# A nanobody on the aromatic face of a cold-shock domain

A lone tryptophan marked the binding site on this target, a bacterial cold-shock DNA-binding domain protein. It lay on the face of a β-sheet with several phenylalanines and a histidine, and lysines stood around them. All structures and effects described here came from computation, with changes judged by scoring the modelled interface, and none was measured experimentally.

Target sequence: MATGTIKWFNDAKGFGFITPDDESGDVFVHYSNIVGQSGRRTLLEGERVEYEAIEGPKGLQAMNVARAA

Starting nanobody: QVQLQESGGGLVQAGGSLRLSCAASGYNGVIDLMAWYRQAPGKEREFVAAIIDDGRSLYADSVKGRFTISRDNAKNTVYLQMNSLKPEDTAVYYCAAINDENGEVNFYWGQGTQVTVSS

The two are predicted to dock like this:
Amino acid sequence: MATGTIKWFNDAKGFGFITPDDESGDVFVHYSNIVGQSGRRTLLEGERVEYEAIEGPKGLQAMNVARAA
Amino acid sequence: QVQLQESGGGLVQAGGSLRLSCAASGYNGVIDLMAWYRQAPGKEREFVAAIIDDGRSLYADSVKGRFTISRDNAKNTVYLQMNSLKPEDTAVYYCAAINDENGEVNFYWGQGTQVTVSS
């Protein structure tokens, strides 16, 4: 489990990037991987999140992305 | 299937500039998100810059102000103008196309182009 800050999220396209707290490089996030929300899944620039970074053939994509506090 | 071809890499002295290009083929329409990533020896592939089809762009903090991403939608081509290059920018630079296919995200990668910045 990792933590970071939403650098940018395009609500119309449903994707964005997270800046990790540990300086490991910005991570792509897609709306389908946002959890803990009913209705339209979206995030706001500057918002704190918890997530799981994925390693593997799909590369640098965040999973189980949830707002923190 | 989407195919990506990078060009423009090479050897340059610190403080110099390079312009990378990446042409996409095998896709009908305009690609939603095109991006550049890089991988230095012994390190993980890291995000550099991205641009969406309406021209909005974003940058990793380490390159902001030095690198500019742009695209030509008519050619499905993305560019990376790299100015004020530093030895730490040495890496293989990869072009990526990122598509949402009915809720499933697919990353398409080029083969990479080497950028080497000498001190």

Numbering runs sequentially along each chain and follows no antibody scheme. In the starting model, the nanobody's CDR2 covered target Trp8, while Leu33 of CDR1 lay against target Phe15, Phe17 and Phe28. CDR3 reached target Phe28 and His30, and binder aspartates paired with target Lys7 and Lys13. Each round altered the best design so far, called the template.

## 1. Asp100Gln

Asp100Gln, in CDR3, was predicted to diminish binding. The aspartate had both rested against target His30 and hydrogen-bonded to it. Glutamine kept a hydrogen bond there and added one to the backbone of target Lys13, while binder Phe107 gained contact with target Lys58. The packing against the histidine was lost, however, and the new contacts apparently did not make up for that or for the missing charge. Asp100 stayed.

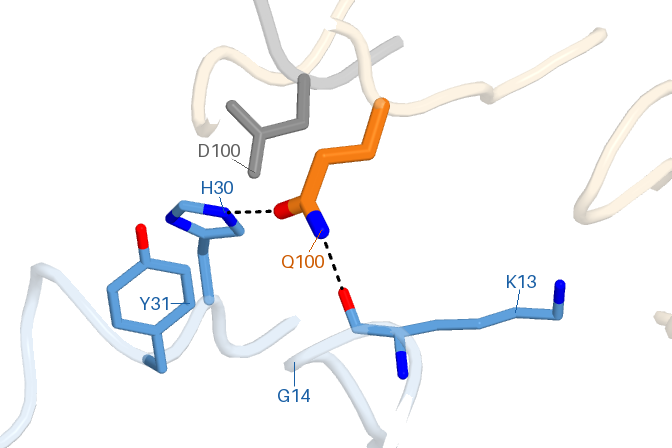
Asp100Gln, with the old side chain in gray, the new one in orange, and target Lys13, Gly14, His30 and Tyr31 in blue. Only one of the repeated predictions is pictured each time, with dashes for its possible hydrogen bonds; the text counts only contacts that most of the models share.

## 2. Arg56Ser/Leu58Pro

With Arg56Ser/Leu58Pro in CDR2, predicted affinity rose. Serine still touched target Trp8, and proline took over the leucine's contacts with target Trp8 and Phe17. Elsewhere, binder Asp32 settled against target Phe15, and binder Phe107 against target Lys58. Proline offers an aromatic ring a compact, rigid surface, and removing an arginine may suit a site edged with lysines, but neither change was tested alone. Both entered the template.

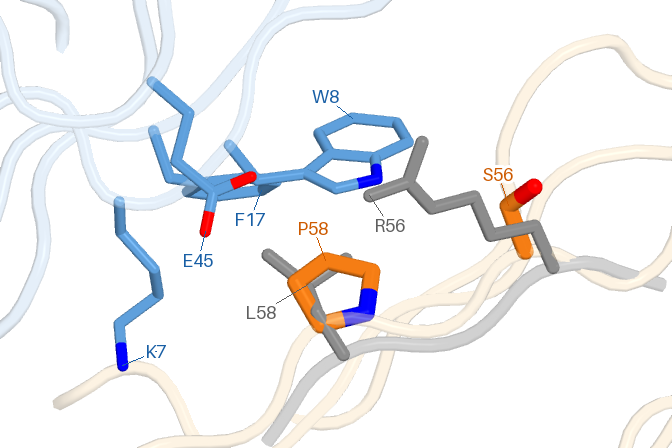
Arg56Ser/Leu58Pro with target Lys7, Trp8, Phe17 and Glu45.

## 3. Val105Ala

The CDR3 change Val105Ala was predicted to boost binding. Alanine lay against target Phe28 and His30 just as valine had, so trimming the side chain cost neither contact. The branched valine may have been a little bulky for the space beside these rings. Ala105 was carried forward.

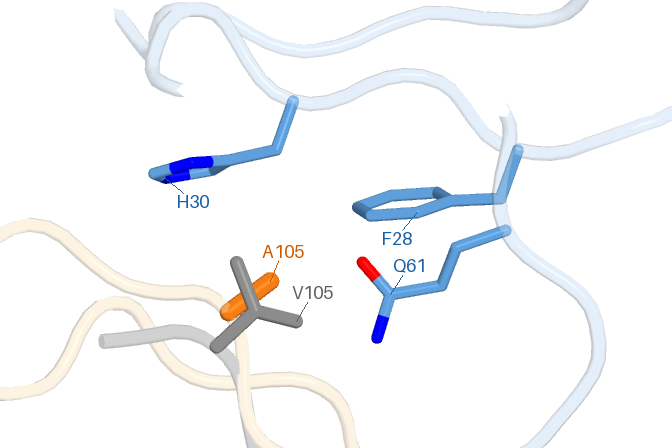
Val105Ala beside target Phe28, His30 and Gln61.

## 4. Tyr59Phe

Tyr59Phe left predicted affinity essentially unchanged. This CDR2 residue hydrogen-bonded to target Lys7 through its backbone, which phenylalanine did too. The tyrosine hydroxyl therefore seemed to contribute little to the interface, and the template kept Tyr59.

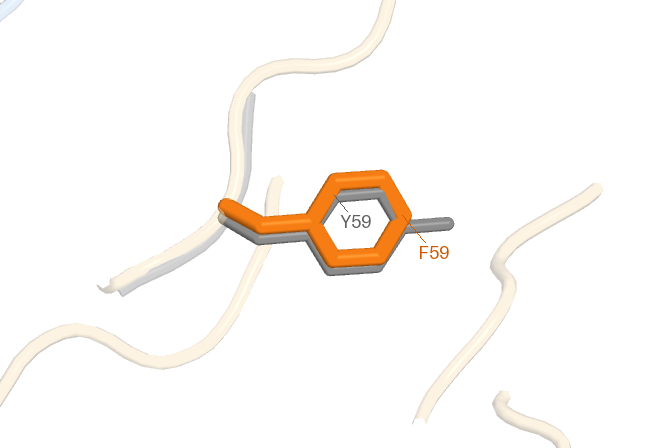
Tyr59Phe, with no target residue near enough to be drawn.

## 5. Ala105Met

The Ala105Met variant was expected to be a much weaker binder. Where alanine had fitted against target Phe28 and His30, methionine left the complex without a reliable model, so its contacts could not be read. Methionine often sits well on aromatic rings, but here there was probably no room for it. The change was dropped.

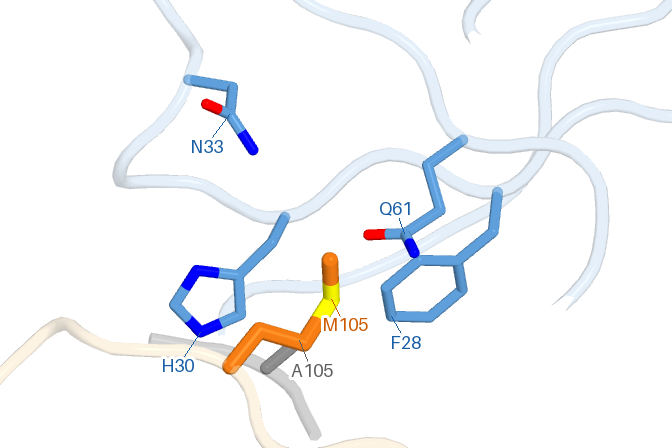
Ala105Met with target Phe28, His30, Asn33 and Gln61.

## 6. Asp53Trp

Predicted affinity fell sharply with Asp53Trp in CDR2. The aspartate had formed a salt bridge with target Lys13, and the tryptophan variant could not be placed on the target with confidence. Loss of the charge pair, the bulk of the indole, or both could have been responsible. Asp53 remained.

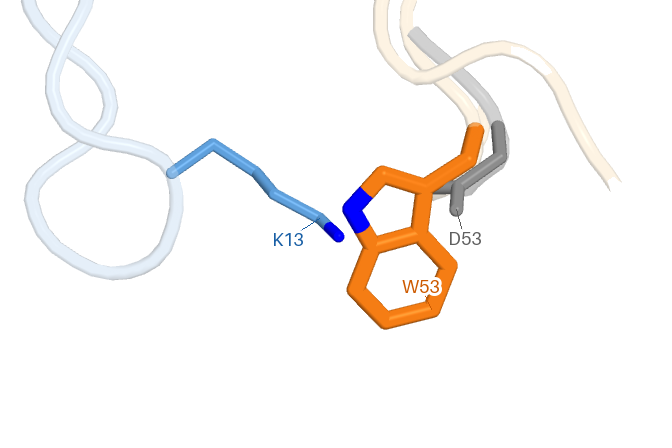
Asp53Trp and target Lys13.

## 7. Tyr59Arg/Ile98Val

Tyr59Arg/Ile98Val, spanning CDR2 and CDR3, was far inferior by the score. Locally little changed: Arg59 kept the backbone hydrogen bond to target Lys7, and Val98 still touched target Phe28. Binder Leu33, however, came away from target Phe17 and Phe28, suggesting a poorer fit across the middle of the site. Either a new positive charge or a shorter hydrophobic side chain could have shifted the nanobody, and the pair did not reveal which. Neither was kept.

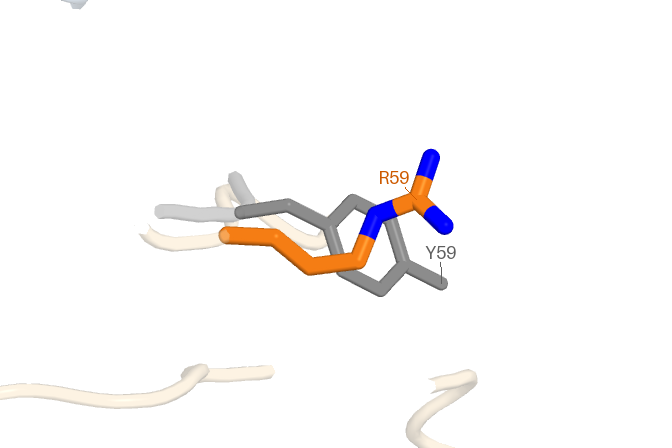
Tyr59Arg, with no target residue within drawing distance.

## 8. Ala105His

Ala105His was predicted to diminish binding severely. The alanine's contacts with target Phe28 and His30 gave way to a model too uncertain to interpret. A polar ring had now fared as badly as flexible, nonpolar methionine, which pointed to size as the shared problem. The template retained Ala105.

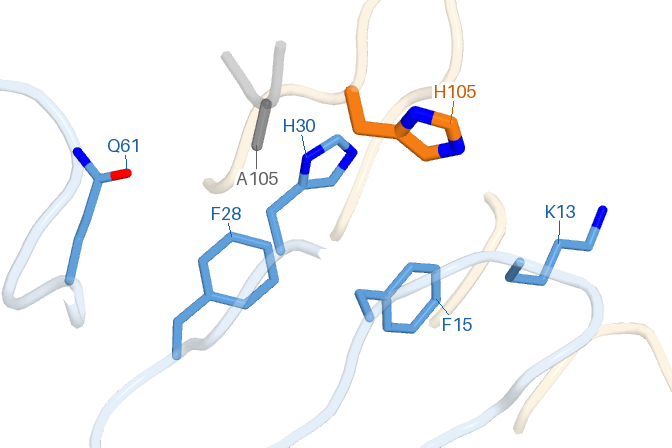
Ala105His among target Lys13, Phe15, Phe28, His30 and Gln61.

## 9. Asp54Leu

The predicted effect of Asp54Leu in CDR2 was strongly negative. Aspartate had only grazed target Asn10, and leucine found no consistent partner. Binder Ser56 gained a hydrogen bond to target Trp8 and binder Ala105 a backbone hydrogen bond to target Lys58, but binder Leu33 lost target Phe28. The contacts at position 54 itself did not explain so large a drop; perhaps the aspartate supported the loop's shape or contributed through its charge. It was left in place.

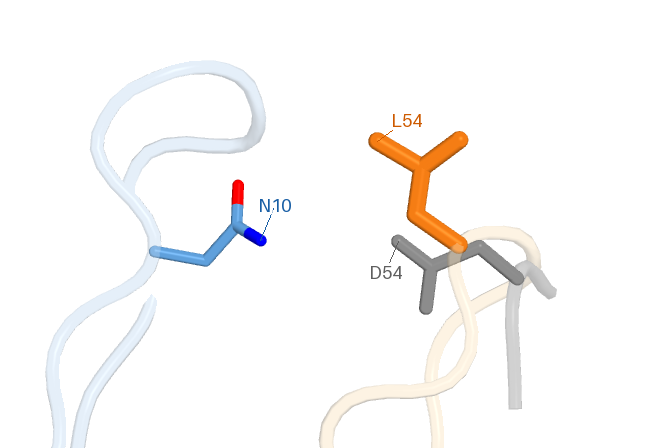
Asp54Leu near target Asn10.

## 10. Pro58Gly

Pro58Gly was expected to give a weaker binder. The proline ring had lain against target Trp8 and Phe17, whereas glycine only brushed the tryptophan. Removing the side chain took away nonpolar surface and probably loosened this part of CDR2 as well. Pro58 stayed in the template.

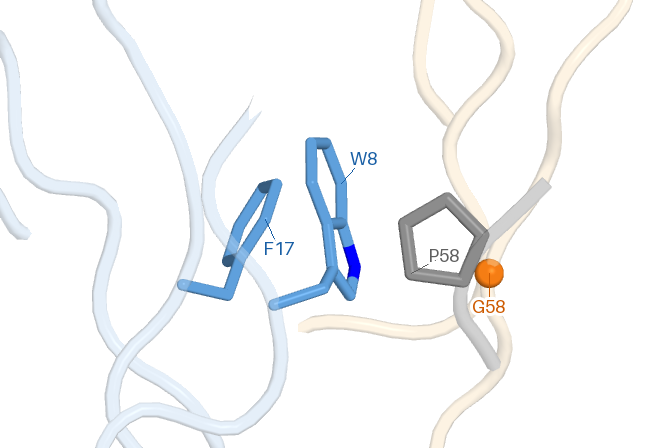
Pro58Gly with target Trp8 and Phe17.

## 11. Pro58Val/Asn106Asp

Pro58Val/Asn106Asp was about level with the template by the score. Valine preserved the contacts with target Trp8 and Phe17 and also reached target Lys7. In CDR3, Asn106 had hydrogen-bonded to target Lys58, but aspartate hardly met that lysine despite its opposite charge. Valine thus looked like a workable substitute for proline, although a gain at one position could have masked a loss at the other. The pair was not adopted.

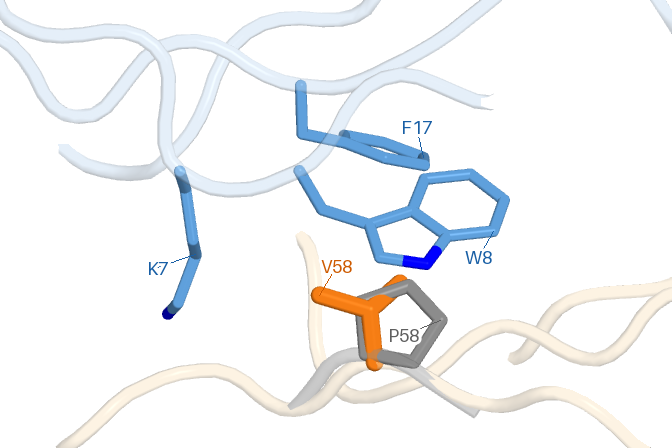
Pro58Val beside target Lys7, Trp8 and Phe17.

## 12. Ser56Tyr/Phe107Tyr

With Ser56Tyr/Phe107Tyr, predicted affinity fell steeply. Tyr56 in CDR2 remained against target Trp8. Tyr107 in CDR3 kept target Phe28, Lys58 and Gln61 as neighbours and added a hydrogen bond to the glutamine, but lost target Gly59. Binder Trp109 also gained contact with target Lys58. Meanwhile binder Leu33 parted from target Phe17 and Phe28, as in round 7. One or both larger side chains may have propped the nanobody away from the central rings, and both were discarded.

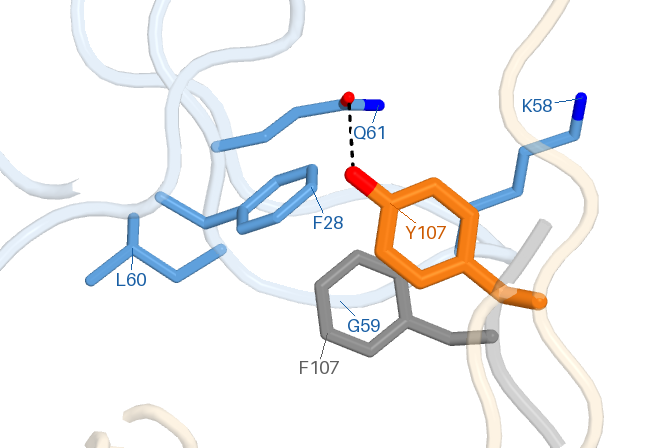
Phe107Tyr with target Phe28, Lys58, Gly59, Leu60 and Gln61.

## 13. Ile52Asp

Ile52Asp, in CDR2, was superior by the score. Isoleucine had touched target Trp8 and Phe15; aspartate kept the first, gave up the second and hydrogen-bonded to target Asn10. Binder Leu33 now reached target Trp8, and new hydrogen bonds joined binder Ser56 to that tryptophan and binder Asp100 to target Tyr31. Position 52 lay where the aromatic patch met polar residues, so a short hydrogen-bond acceptor plausibly suited it and let its neighbours settle. Asp52 joined the template.

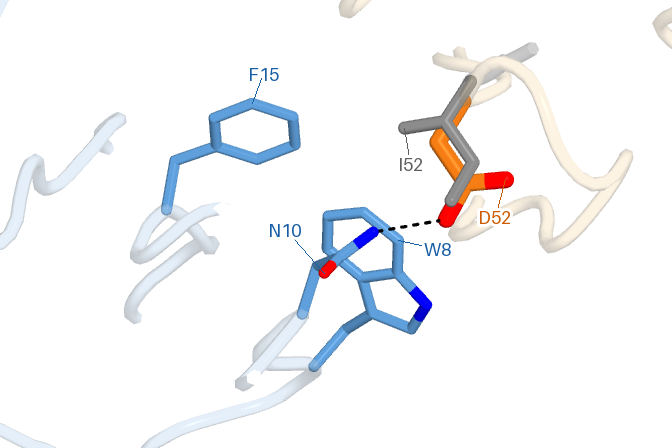
Ile52Asp next to target Trp8, Asn10 and Phe15.

## 14. Ala105Asp

Ala105Asp had a negative predicted effect. Aspartate stayed against target Phe28 and His30 and added both a salt bridge and a backbone hydrogen bond to target Lys58, while binder Asp32 gained packing against target Lys13. Yet binder Leu33 lost target Phe28, and binder Asp100 lost its hydrogen bond to target Tyr31. Making room for the larger side chain seemed to cost more than the charge pair returned, so alanine was kept.

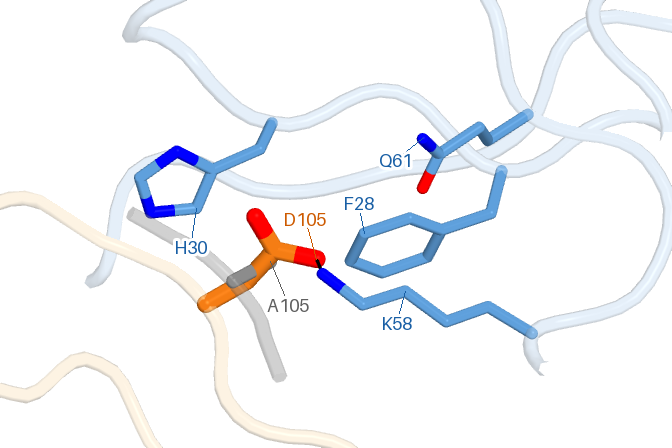
Ala105Asp with target Phe28, His30, Lys58 and Gln61.

## 15. Ala50Trp

The CDR2 change Ala50Trp was predicted to diminish binding greatly. The alanine methyl group had sat directly against target Phe17, and with tryptophan no trustworthy arrangement of the complex emerged. An indole most likely could not fit where the two surfaces already met. Ala50 remained.

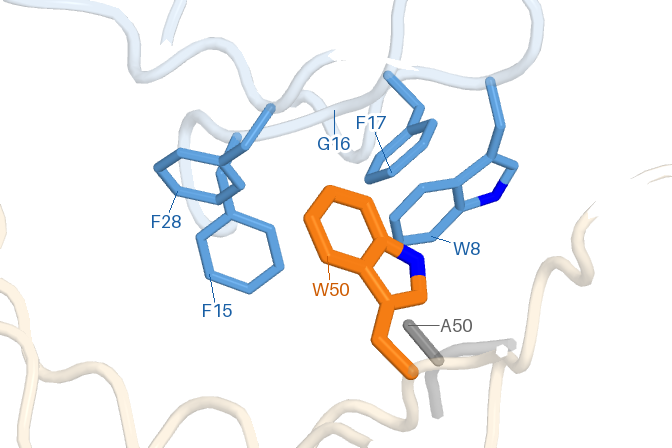
Ala50Trp among target Trp8, Phe15, Gly16, Phe17 and Phe28.

## 16. Asp32Ile

The nanobody carrying Asp32Ile in CDR1 was expected to be a weaker binder. Aspartate had combined a salt bridge to target Lys13 with packing against target Phe15. Isoleucine touched both residues but could not pair with the charge, and the hydrogen bond from binder Asp100 to target Tyr31 also disappeared. Nonpolar contact appeared to be a poor exchange for these interactions, and Asp32 stayed.

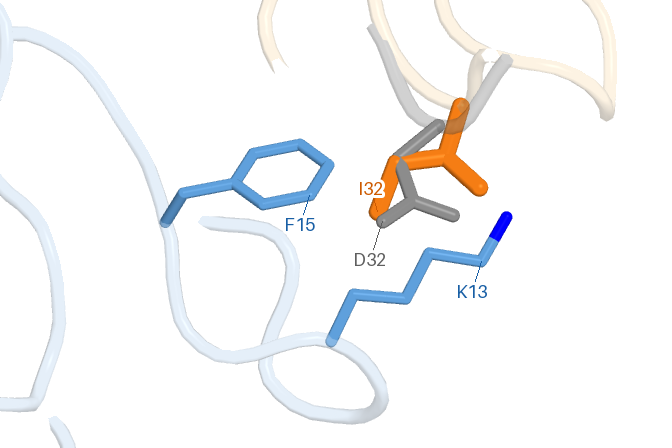
Asp32Ile beside target Lys13 and Phe15.

## 17. Gly103Pro

Gly103Pro in CDR3 was inferior by the score. Glycine had only skimmed target His30, Tyr31 and Ser32, and proline skimmed just the histidine and serine. The larger differences lay elsewhere: binder Leu33 lost target Phe28, binder Ala105 lost target His30, and binder Asp100 no longer hydrogen-bonded to target Tyr31. New packing of binder Asp32 against target Lys13 and of binder Glu44 against target Glu55 evidently did not compensate. Proline's restricted backbone may have reshaped the loop, and the change was rejected.

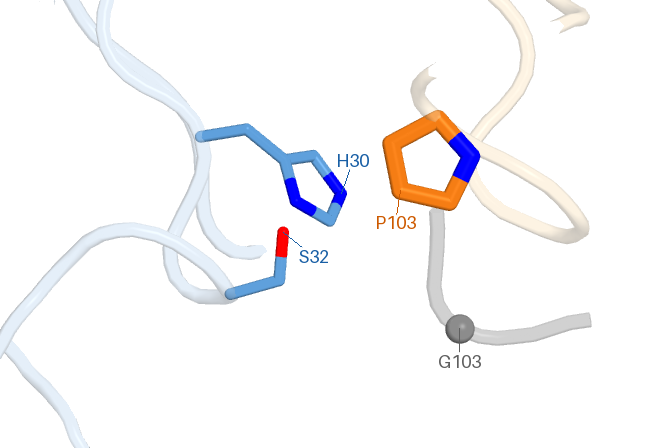
Gly103Pro with target His30 and Ser32, the old binder superimposed on the new pose.

## The resulting design

The best design overall was the template from round 13, carrying Ile52Asp/Arg56Ser/Leu58Pro/Val105Ala. It was expected to be a much stronger binder than the starting nanobody, and its interface was modelled with confidence.

Final sequence: QVQLQESGGGLVQAGGSLRLSCAASGYNGVIDLMAWYRQAPGKEREFVAAIDDDGSSPYADSVKGRFTISRDNAKNTVYLQMNSLKPEDTAVYYCAAINDENGEANFYWGQGTQVTVSS

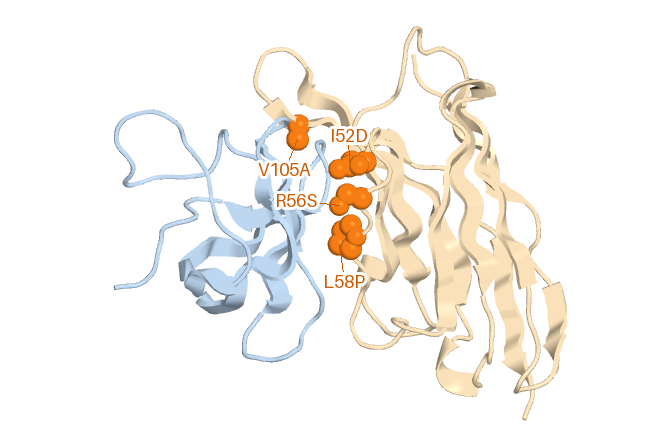
The whole final complex, with the target in pale blue, the binder in pale orange and the side chains that differ from the start as orange spheres.

## What this target wanted from a binder

The predictions favored close coverage of the aromatic face. Binder Leu33 lay at its centre, touching target Trp8, Phe15, Phe17 and Phe28, and predicted affinity fell in every round in which it lost the last of these. Around it, binder Phe47 and Ala50 covered target Phe17, and binder Ile98 and Phe107 covered target Phe28. Alanine was preferred to every larger residue tried at binder positions 50 and 105. Position 58 was suited by a compact nonpolar side chain, proline or possibly valine, with Ser56 nearby on target Trp8.

At the rim, the predictions favored acidic and hydrogen-bonding side chains: binder Asp32 and Asp53 for target Lys13, binder Asp52 for target Asn10, and binder Asp100 for target His30 and Tyr31. Binder Asp61 and the backbone at position 59 held target Lys7, and binder Glu104 and Asn106 held target Lys58, although no round isolated the value of those contacts.

The changes to avoid were adding bulk where the surfaces already met, replacing rim aspartates with hydrophobic residues, and stripping the side chain from position 58. Binder Asp54 and Gly103 were also worth keeping, although they hardly touched the target. In these models, an extra hydrogen bond or salt bridge did not pay when it came with a loss of packing on the central phenylalanines.